Mutating a minibinder against an Iapetusvirus virion structural protein

A tyrosine lay at the heart of the site, on a β-strand among hydrophobic side chains. It belonged to the target, a virion structural protein from Iapetusvirus, possibly represented here by a single domain. Structures and effects on binding alike were a prediction model's presumably reasonable guesses, and none was measured.

Target sequence: MSTRKELDQLYSNVRSAVAERGWVPIEVRDPKNGANNFIYTVGLTTLKLPEVVLTGASALSQSSRYLKDFIDALVNGAPFELDVPFTFKVVDSRSDNHNRSSLRRCMLRTLTPESIKEKAYFAVNQKVCLPTHGLVQLILADDQNRLPTEKGYNATLVQPLI

Starting minibinder, 92 residues: SNIKFEDDDDDGGKTIVISAPFNKEIIRELLEESGEFDEEESEEDALEALIEAIAREVEAEEENDDIDEEELLLMASLLLMARIFLALFSNQ

Co-folded model of the target and the binder:
């Protein structure tokens, strides 16, 4: 049936992408309300990194590129610190002007404490993968460099905190 | 179809795109396999049941010496999605 076939396709796509790259981004779109959009990662736990989610209407396209570039930096050994704002530089490599970049203040925000079972869902045997950080949220600053957790954040740039 | 596989122009990545909110049909399929489906549950209750069913399956896979890493990736994909959906709905 259609739903089961879609689940099998998801399984096949996740397996293929993780085998080729080590992780995969998954975008979830709500056509009725873009505030319910999100993009998250699968596979980073096997690399001893947290899985990352980005929420809100800006989660698609431009913010997806921010996420992918940020995750590539993490996979290549860039240090990170949870719940501490930082600035990340994203270079637009798709245009003829490859030296374009943008800086965006952001943060890896820890989520509400979760059950021990949730921390275990990325576990394989002790030699392959252990969850280290679970799931964290990447939040991005508005045009006045304010994060959604900060007073004065531009509410028209919807980024629901989860 | 609600699930698509899109290539990135940057020559480096693929993104899996799910075009609809997680819905009762996906939940029903997974819960029927576990034997816990209830058609009269609210969408939030069904999501919670799905999260619990996946968590039990992950725990069972962990306790076995023969862990199927590919099955864990599928379970993680769905568990993360369901948890994010529930968090978004709960903040309304």
């Amino acid at each position: 049936m259609s739903t089961r076939k879609e689940l099998d396709q998801l399984y096949s796509n996740v397996r293929s992408a993780v085998a080729e790259r080590g992780w995969v981004p998954i975008e979830v779109r709500d056509p009725k309300n873009g505030a319910n959009n999100f993009i998250y990662t699968v596979g980073l736990t096997t690399l001893k990194l947290p899985e990352v989610v980005l929420t809100g209407a800006s989660a698609l396209s431009q913010s997806s590129r921010y996420l992918k570039d940020f995750i590539d930096a993490l996979v290549n050994g860039a240090p990170f610190e949870l719940d501490v704002p930082f600035t990340f530089k994203v270079v637009d490599s798709r245009s003829d002007n490859h030296n374009r970049s943008s800086l965006r203040r952001c943060m890896l925000r820890t989520l509400t404490p979760e059950s021990i079972k949730e921390k275990a869902y990325f576990a394989v045997n002790q030699k392959v993968c252990l969850p280290t950080h679970g799931l964290v949220q990447l939040i991005l600053a508005d045009d006045q460099n304010r994060l959604p957790t900060e007073k004065g954040y531009n509410a028209t740039l919807v980024q629901p905190l989860i | 179809s609600n699930i698509k596989f899109e290539d990135d122009d940057d020559d480096g990545g693929k993104t899996i795109v799910i075009s609809a909110p997680f819905n009762k049909e996906i939940i029903r399929e997974l819960l029927e396999e576990s034997g816990e489906f209830d058609e009269e549950e609210s969408e939030e209750d069904a999501l919670e049941a799905l999260i619990e069913a996946i968590a039990r399956e992950v725990e069972a896979e962990e306790e076995n010496d023969d862990i199927d890493e590919e099955e864990l990736l599928l379970m993680a994909s769905l568990l993360l999605m369901a948890r994010i959906f529930l968090a978004l709905f709960s903040n309304q």

The binder's third helix ran across that tyrosine, Y40, with L80, M81 and I84 against the ring. Its second strand paired with the target's backbone at P25, E27 and R29, and its first helix rested on target T3, R4 and L7. Each variant was compared with the parent, the best design up to that point. All mutations were in the binder.

Variant 1 combined E29Q and S77Q. E29, in the first helix, had rested on target T3 and R4, while S77, in the third, had hydrogen-bonded through its backbone to target Y40. The pair underperformed in silico, and the starting design remained the parent. Q29 only grazed the target. Q77 reached target I26 and V42 and hydrogen-bonded to Y40, but binder D8 lost its salt bridge to target K68. Lost charge at 29 or added bulk at 77 could have been responsible.

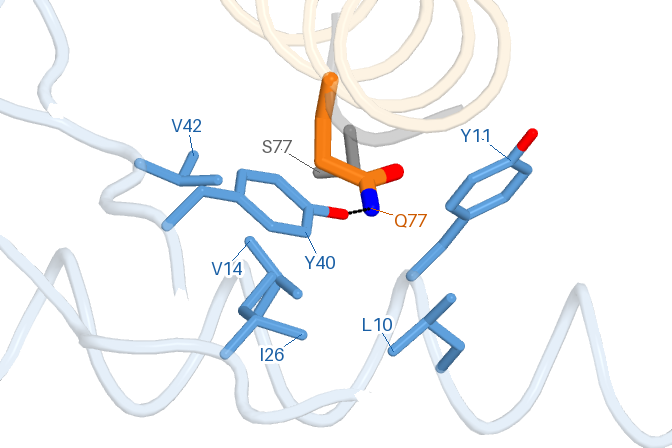
S77Q, with the old side chain in gray, the new one in orange, and target residues including I26, Y40 and V42 in blue. These views use one predicted model apiece and draw its polar contacts as dashes; the discussion ignores those that don't recur across predictions.

Variant 2 made the mutation I3L in the N-terminal loop, where isoleucine had touched target E6 and L10. Predicted binding was essentially unchanged, so the parent stayed. Leucine only brushed E6, and binder D10 lost its salt bridge to target R65. Neither contact appeared to matter much.

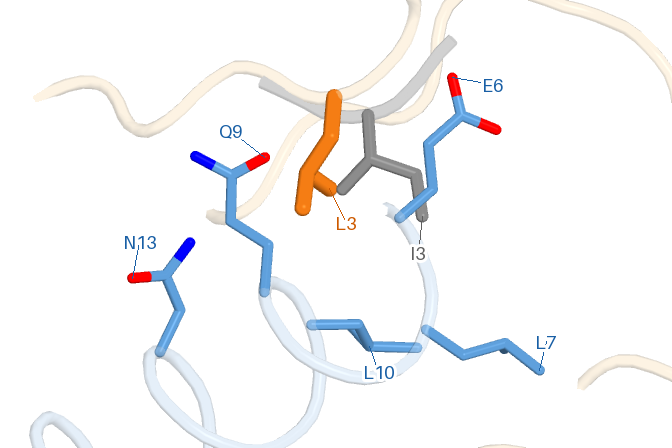
I3L with target E6, L7 and L10.

Variant 3 paired N2S with E62A. N2 had skimmed target E6, and E62, in the second helix, had no lasting contact. The variant came out level in the prediction and was set aside. S2 made no regular contact, while the binder shifted and A62 met target A123 and V124, with a backbone hydrogen bond to K127. Losses along the first helix may have offset these gains.

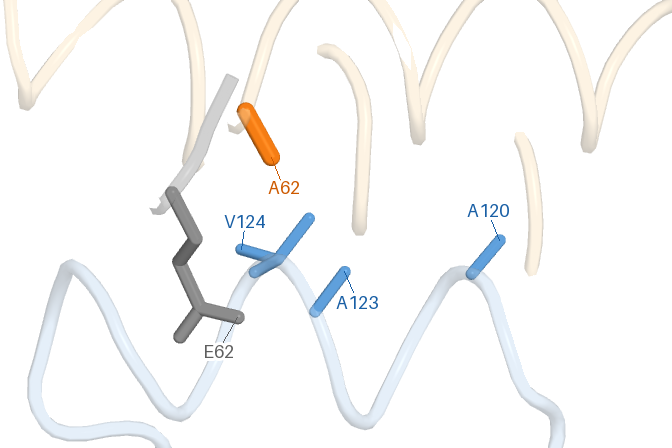
E62A with target A120, A123 and V124.

Variant 4 carried S19E in the second strand, where serine had lightly touched target R29 and P31. It neither outperformed nor underperformed in silico, and was not kept. Glutamate did form a salt bridge with R29, but exposed charge pairs often repay little more than the cost of shedding their water.

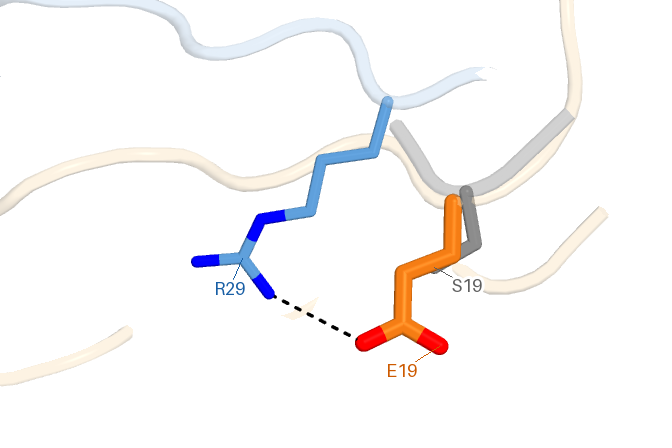
S19E with target R29.

Variant 5 introduced L30F in the first helix, replacing a leucine that lay against target L7. The prediction showed no real difference, and the parent stood. Phenylalanine gave up L7 and only grazed target Y11, so the larger ring apparently found no pocket to fill.

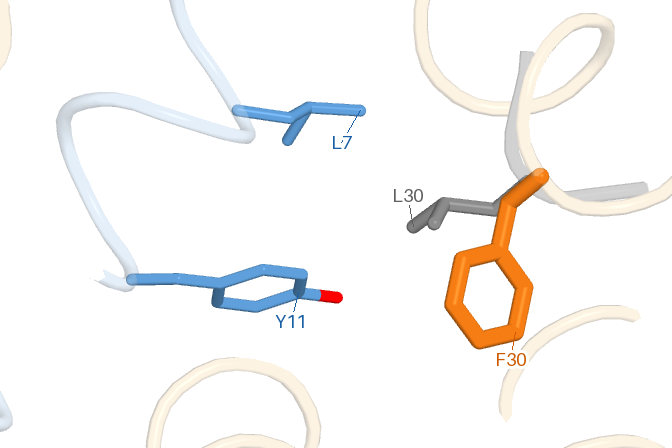
L30F with target L7 and Y11.

Variant 6 tested S19A, removing the hydroxyl from the serine near target R29 and P31. This was predicted to leave binding about the same, and serine was retained. Alanine kept a faint contact with R29. With serine, glutamate and alanine all comparable, this side chain seemed to contribute little.

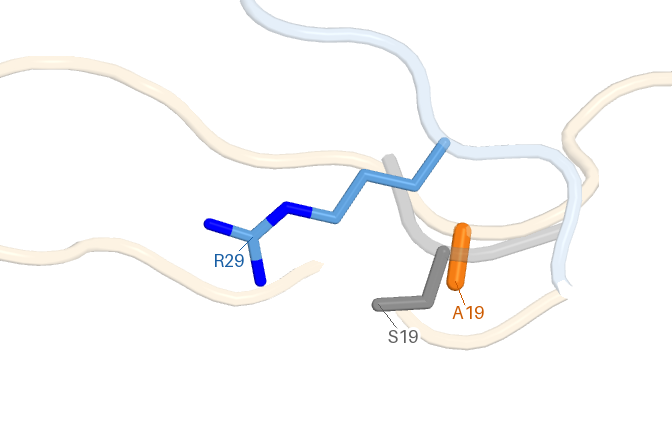
S19A with target R29.

Variant 7 combined F5Y and E62L. F5, in the first strand, had leaned on target N13, and E62 had no regular partner. The variant tied with the parent in silico and was dropped. Y5 touched target N13 and A17, and L62 reached K127, while binder F85 lost target V28. The new contacts were probably too peripheral to help.

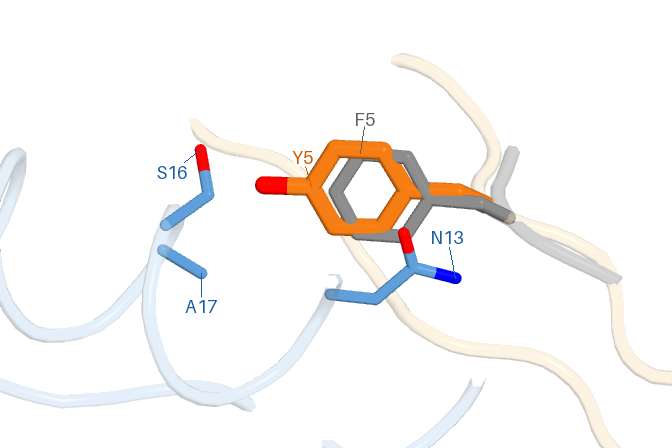
F5Y with target N13, S16 and A17.

Variant 8 made E59I in the second helix, at a glutamate that had stayed clear of the target. Predicted binding hardly moved, and the parent was kept. Isoleucine settled against target K127, but a flexible, charged lysine presumably offered it little chance of burial.

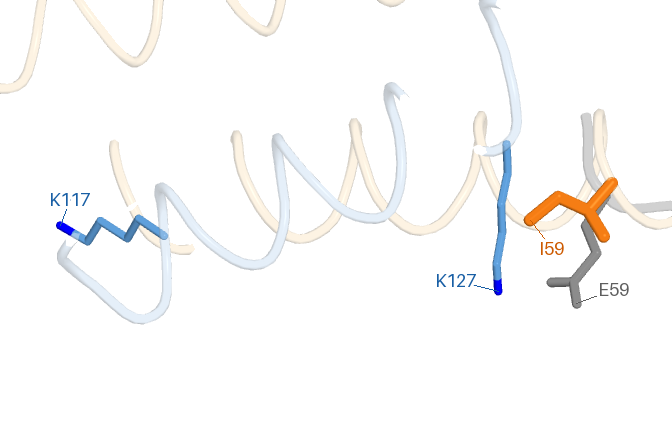
E59I with target K117 and K127.

Variant 9 carried L74G in the third helix, where leucine had pressed against target Y11. It came out ahead in the prediction and became the parent. Glycine scarcely touched Y11, but binder S77 gained target V14, L88 gained T55, and F5 gained L10. Glycine usually destabilizes a helix, so the benefit plausibly came from removing a side chain that had kept this helix from seating closely.

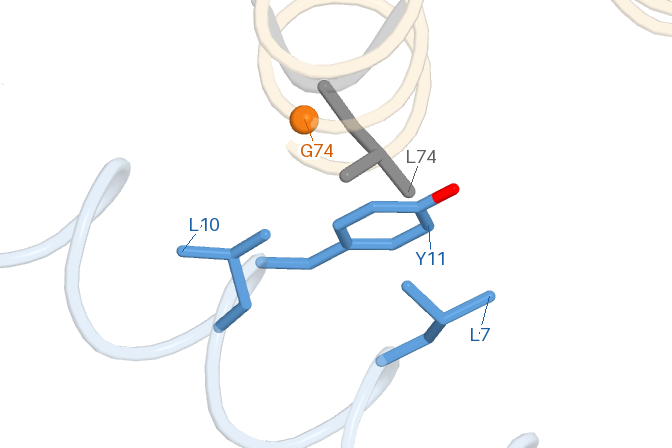
L74G with target L7, L10 and Y11.

Variant 10 applied S77Q alone to the new parent, in which serine touched target V14 and V42 and hydrogen-bonded through its backbone to Y40. The mutation was predicted to diminish binding sharply and was rejected. Glutamine contacted target L10, V14 and V42 and bonded to Y40, yet binder L73 lost V14 and V42, and L78 lost target L7. A long polar side chain in this tight, largely hydrophobic spot probably wedged the helix away from the surface.

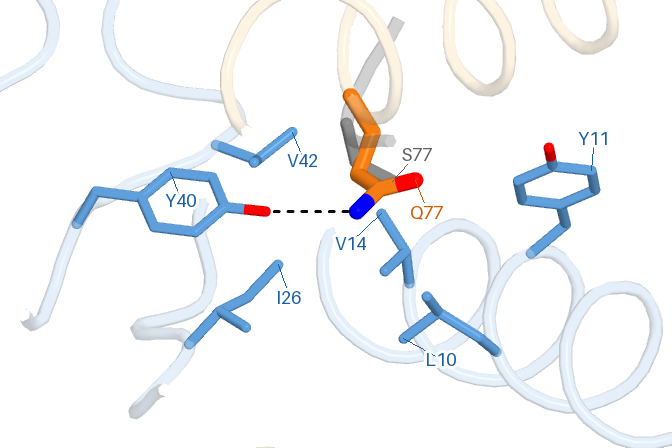
S77Q with target L10, V14, Y40 and V42.

Variant 11 tested E62I, at a glutamate that now lay against target K127. The result was a draw in silico, leaving the parent in place. Isoleucine only brushed target V124. Binder R83 gained a salt bridge to target E118, while S77 and L88 lost their contacts with target V14 and T55. No hydrophobic replacement at 62, alone or paired, had shown a benefit.

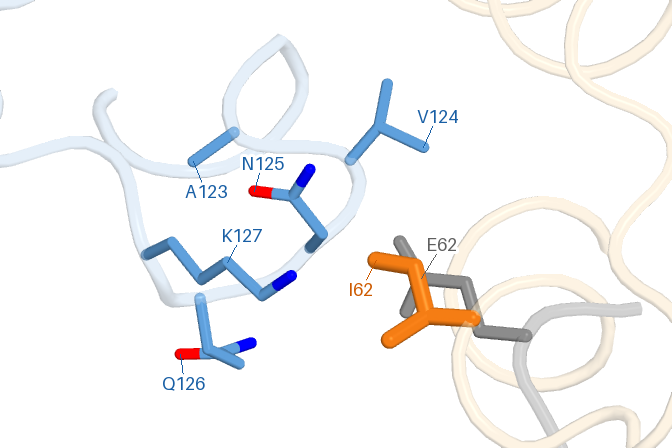
E62I with target V124 and K127.

Variant 12 joined I3M to S77Q. I3 had touched target E6, and S77 had sat against target V14, V42 and Y40. The combination came out behind in the prediction and was discarded. M3 reached target E6 and L7, while Q77 held only V42 and binder L73 again lost target V14. Given variant 10, glutamine was the likelier cause, though methionine's effect could not be separated.

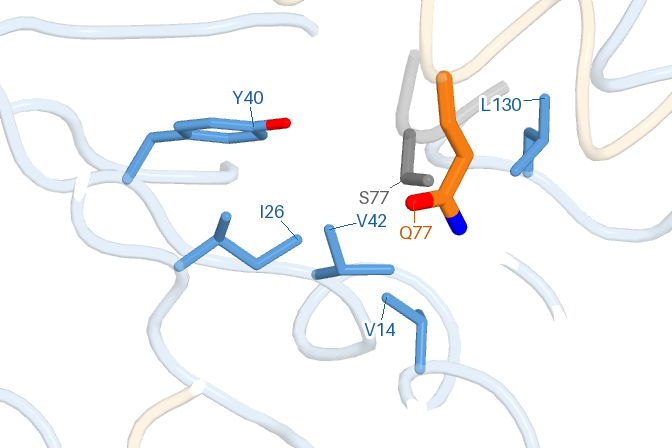
S77Q with target V14, Y40 and V42.

Variant 13 made I18V in the second strand. Isoleucine had packed against target L10 and I26, with its backbone paired to E27 and R29. Valine outperformed it in silico and was carried forward with L74G. The backbone hydrogen bonds survived, the side-chain packing disappeared, and nothing new formed, so the contacts did not explain the gain. Possibly a smaller β-branched residue let the strands pair with less crowding.

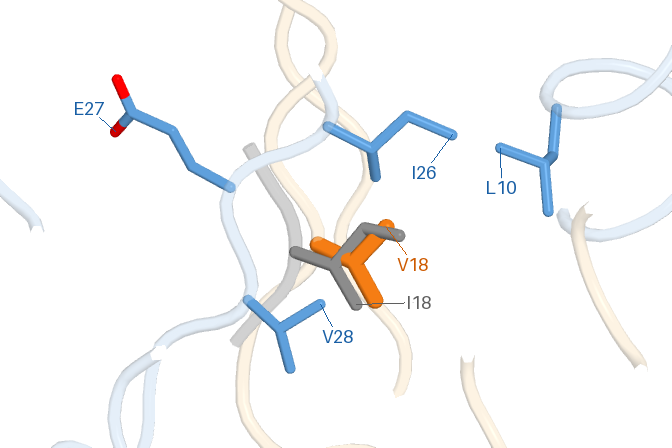
I18V with target L10, I26, E27 and V28.

Variant 14 combined I3M and E41M, both in loops. I3 had touched target E6 and hydrogen-bonded to it through the backbone, whereas E41 had no lasting contact. Together they were predicted to boost binding, and both entered the parent. M3 only skimmed target T3 and E6, and M41 stayed off the interface. Binder A20 gained target P31 and A76 gained Y121, while E33 lost its salt bridge to target R4. The effect looked indirect, and neither mutation could be credited alone.

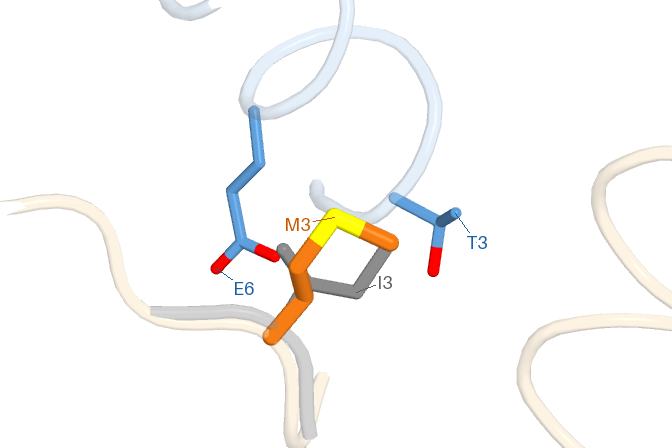
I3M with target T3 and E6.

Variant 15 paired A20M with A76E. A20, just past the second strand, had touched target P31 and paired with the backbone of R29, and A76, in the third helix, had touched target Y121. The prediction put the variant on a par with the parent, which stayed. M20 kept the backbone pairing but lost P31, and E76 made no regular contact. Those small alanine contacts therefore seemed dispensable.

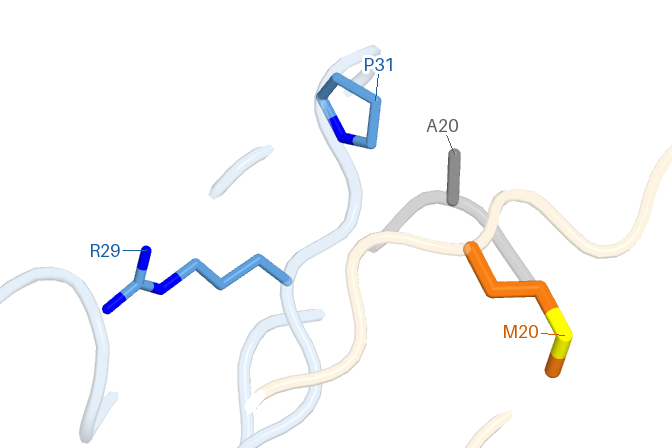
A20M with target R29 and P31.

Variant 16 carried I16V in the second strand. Isoleucine had nestled among target N13, V14, V24 and I26, with backbone bonds to P25 and E27. No appreciable change in binding was predicted, and isoleucine was retained. Valine kept all of these partners except V24. Shortening did not repeat the gain seen at 18, perhaps because there was no crowding to relieve.

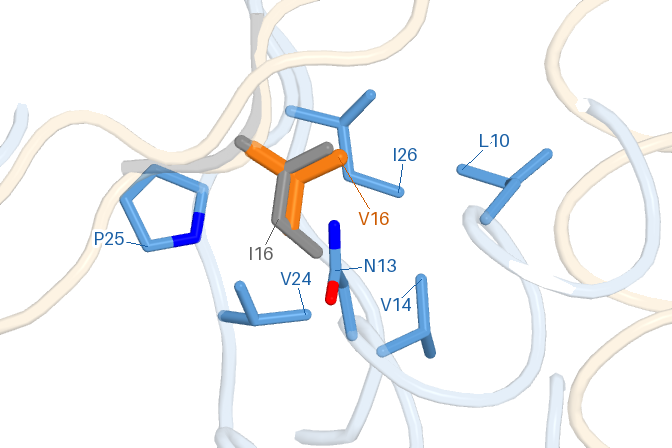
I16V with target N13, V14, V24 and I26.

Variant 17 introduced E70Q near the start of the third helix, where glutamate had rested on target R15 and hydrogen-bonded to the backbone of S12. It matched the parent in silico and was not adopted. Glutamine still lay against R15 and now hydrogen-bonded to it, suggesting that a neutral polar group served as well as a charge.

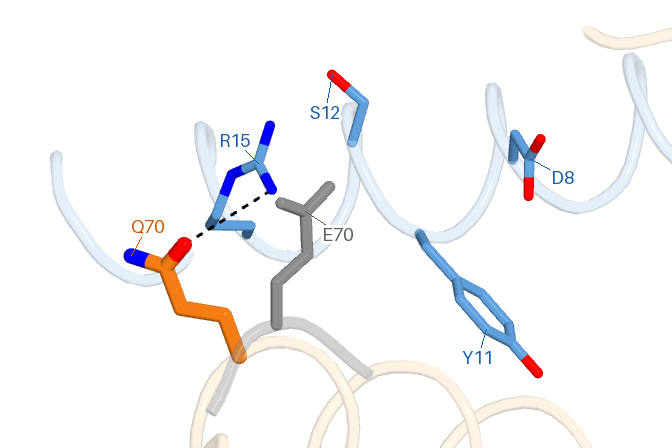
E70Q with target S12 and R15.

Variant 18 tested L30M, at a leucine that now touched target T3. It came out even in the prediction, and the parent remained. Methionine reached both T3 and L7, while binder A76 lost target Y121. As with phenylalanine earlier, changing the packing at this edge seemed to matter little.

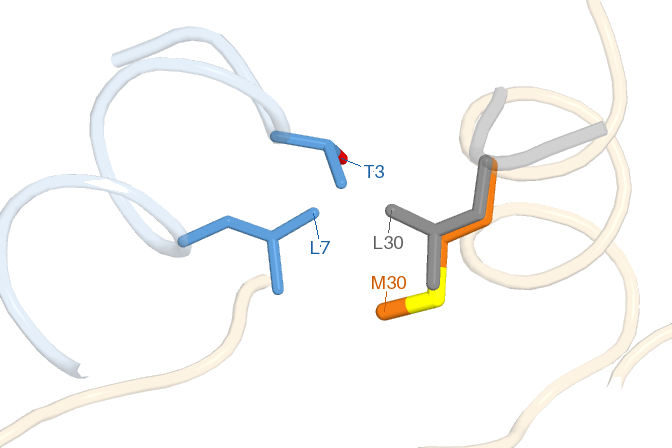
L30M with target T3 and L7.

The best design was variant 14, carrying I3M, I18V, E41M and L74G. It far outperformed the starting design in silico, and its interface was predicted with confidence.

Final sequence: SNMKFEDDDDDGGKTIVVSAPFNKEIIRELLEESGEFDEEMSEEDALEALIEAIAREVEAEEENDDIDEEELLGMASLLLMARIFLALFSNQ

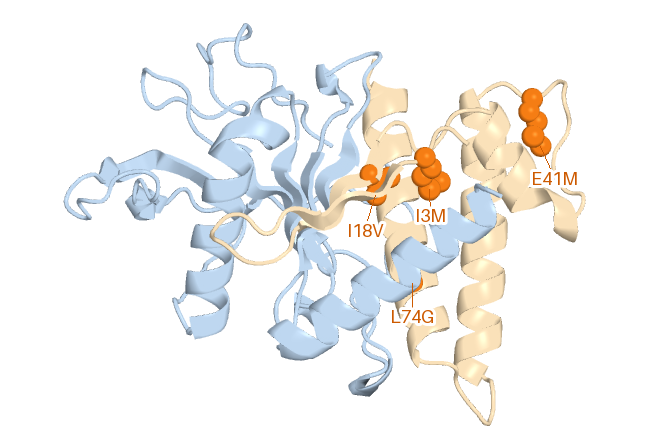
The final complex, with the target in pale blue, the binder in pale orange, and side chains that differ from the start as orange spheres.

Overall, the predictions favored a binder that paired a strand with the target and laid a helix closely across its hydrophobic face. Binder positions 16, 18 and 20 supplied backbone hydrogen bonds to target P25, E27 and R29. Isoleucine or valine suited 16, and valine was preferred at 18. On the helix, binder L80, M81, I84, F85 and L88 covered the patch formed by target V28, F38, Y40, V53, L135 and I162, while L73 met target V14 and V18. These hydrophobic residues were never mutated, so their importance was inferred from contacts alone.

The predictions also favored small side chains where that helix approached the target: glycine over leucine at 74, facing target Y11, and serine at 77, beside target V14 and Y40. Glutamine at 77 was the clearest thing to avoid, since every variant containing it fell behind. The methionines at 3 and 41 were favored only as a pair. Extra salt bridges or hydrophobic contacts around the rim, at binder positions 19, 30, 59 and 62, brought no predicted gain.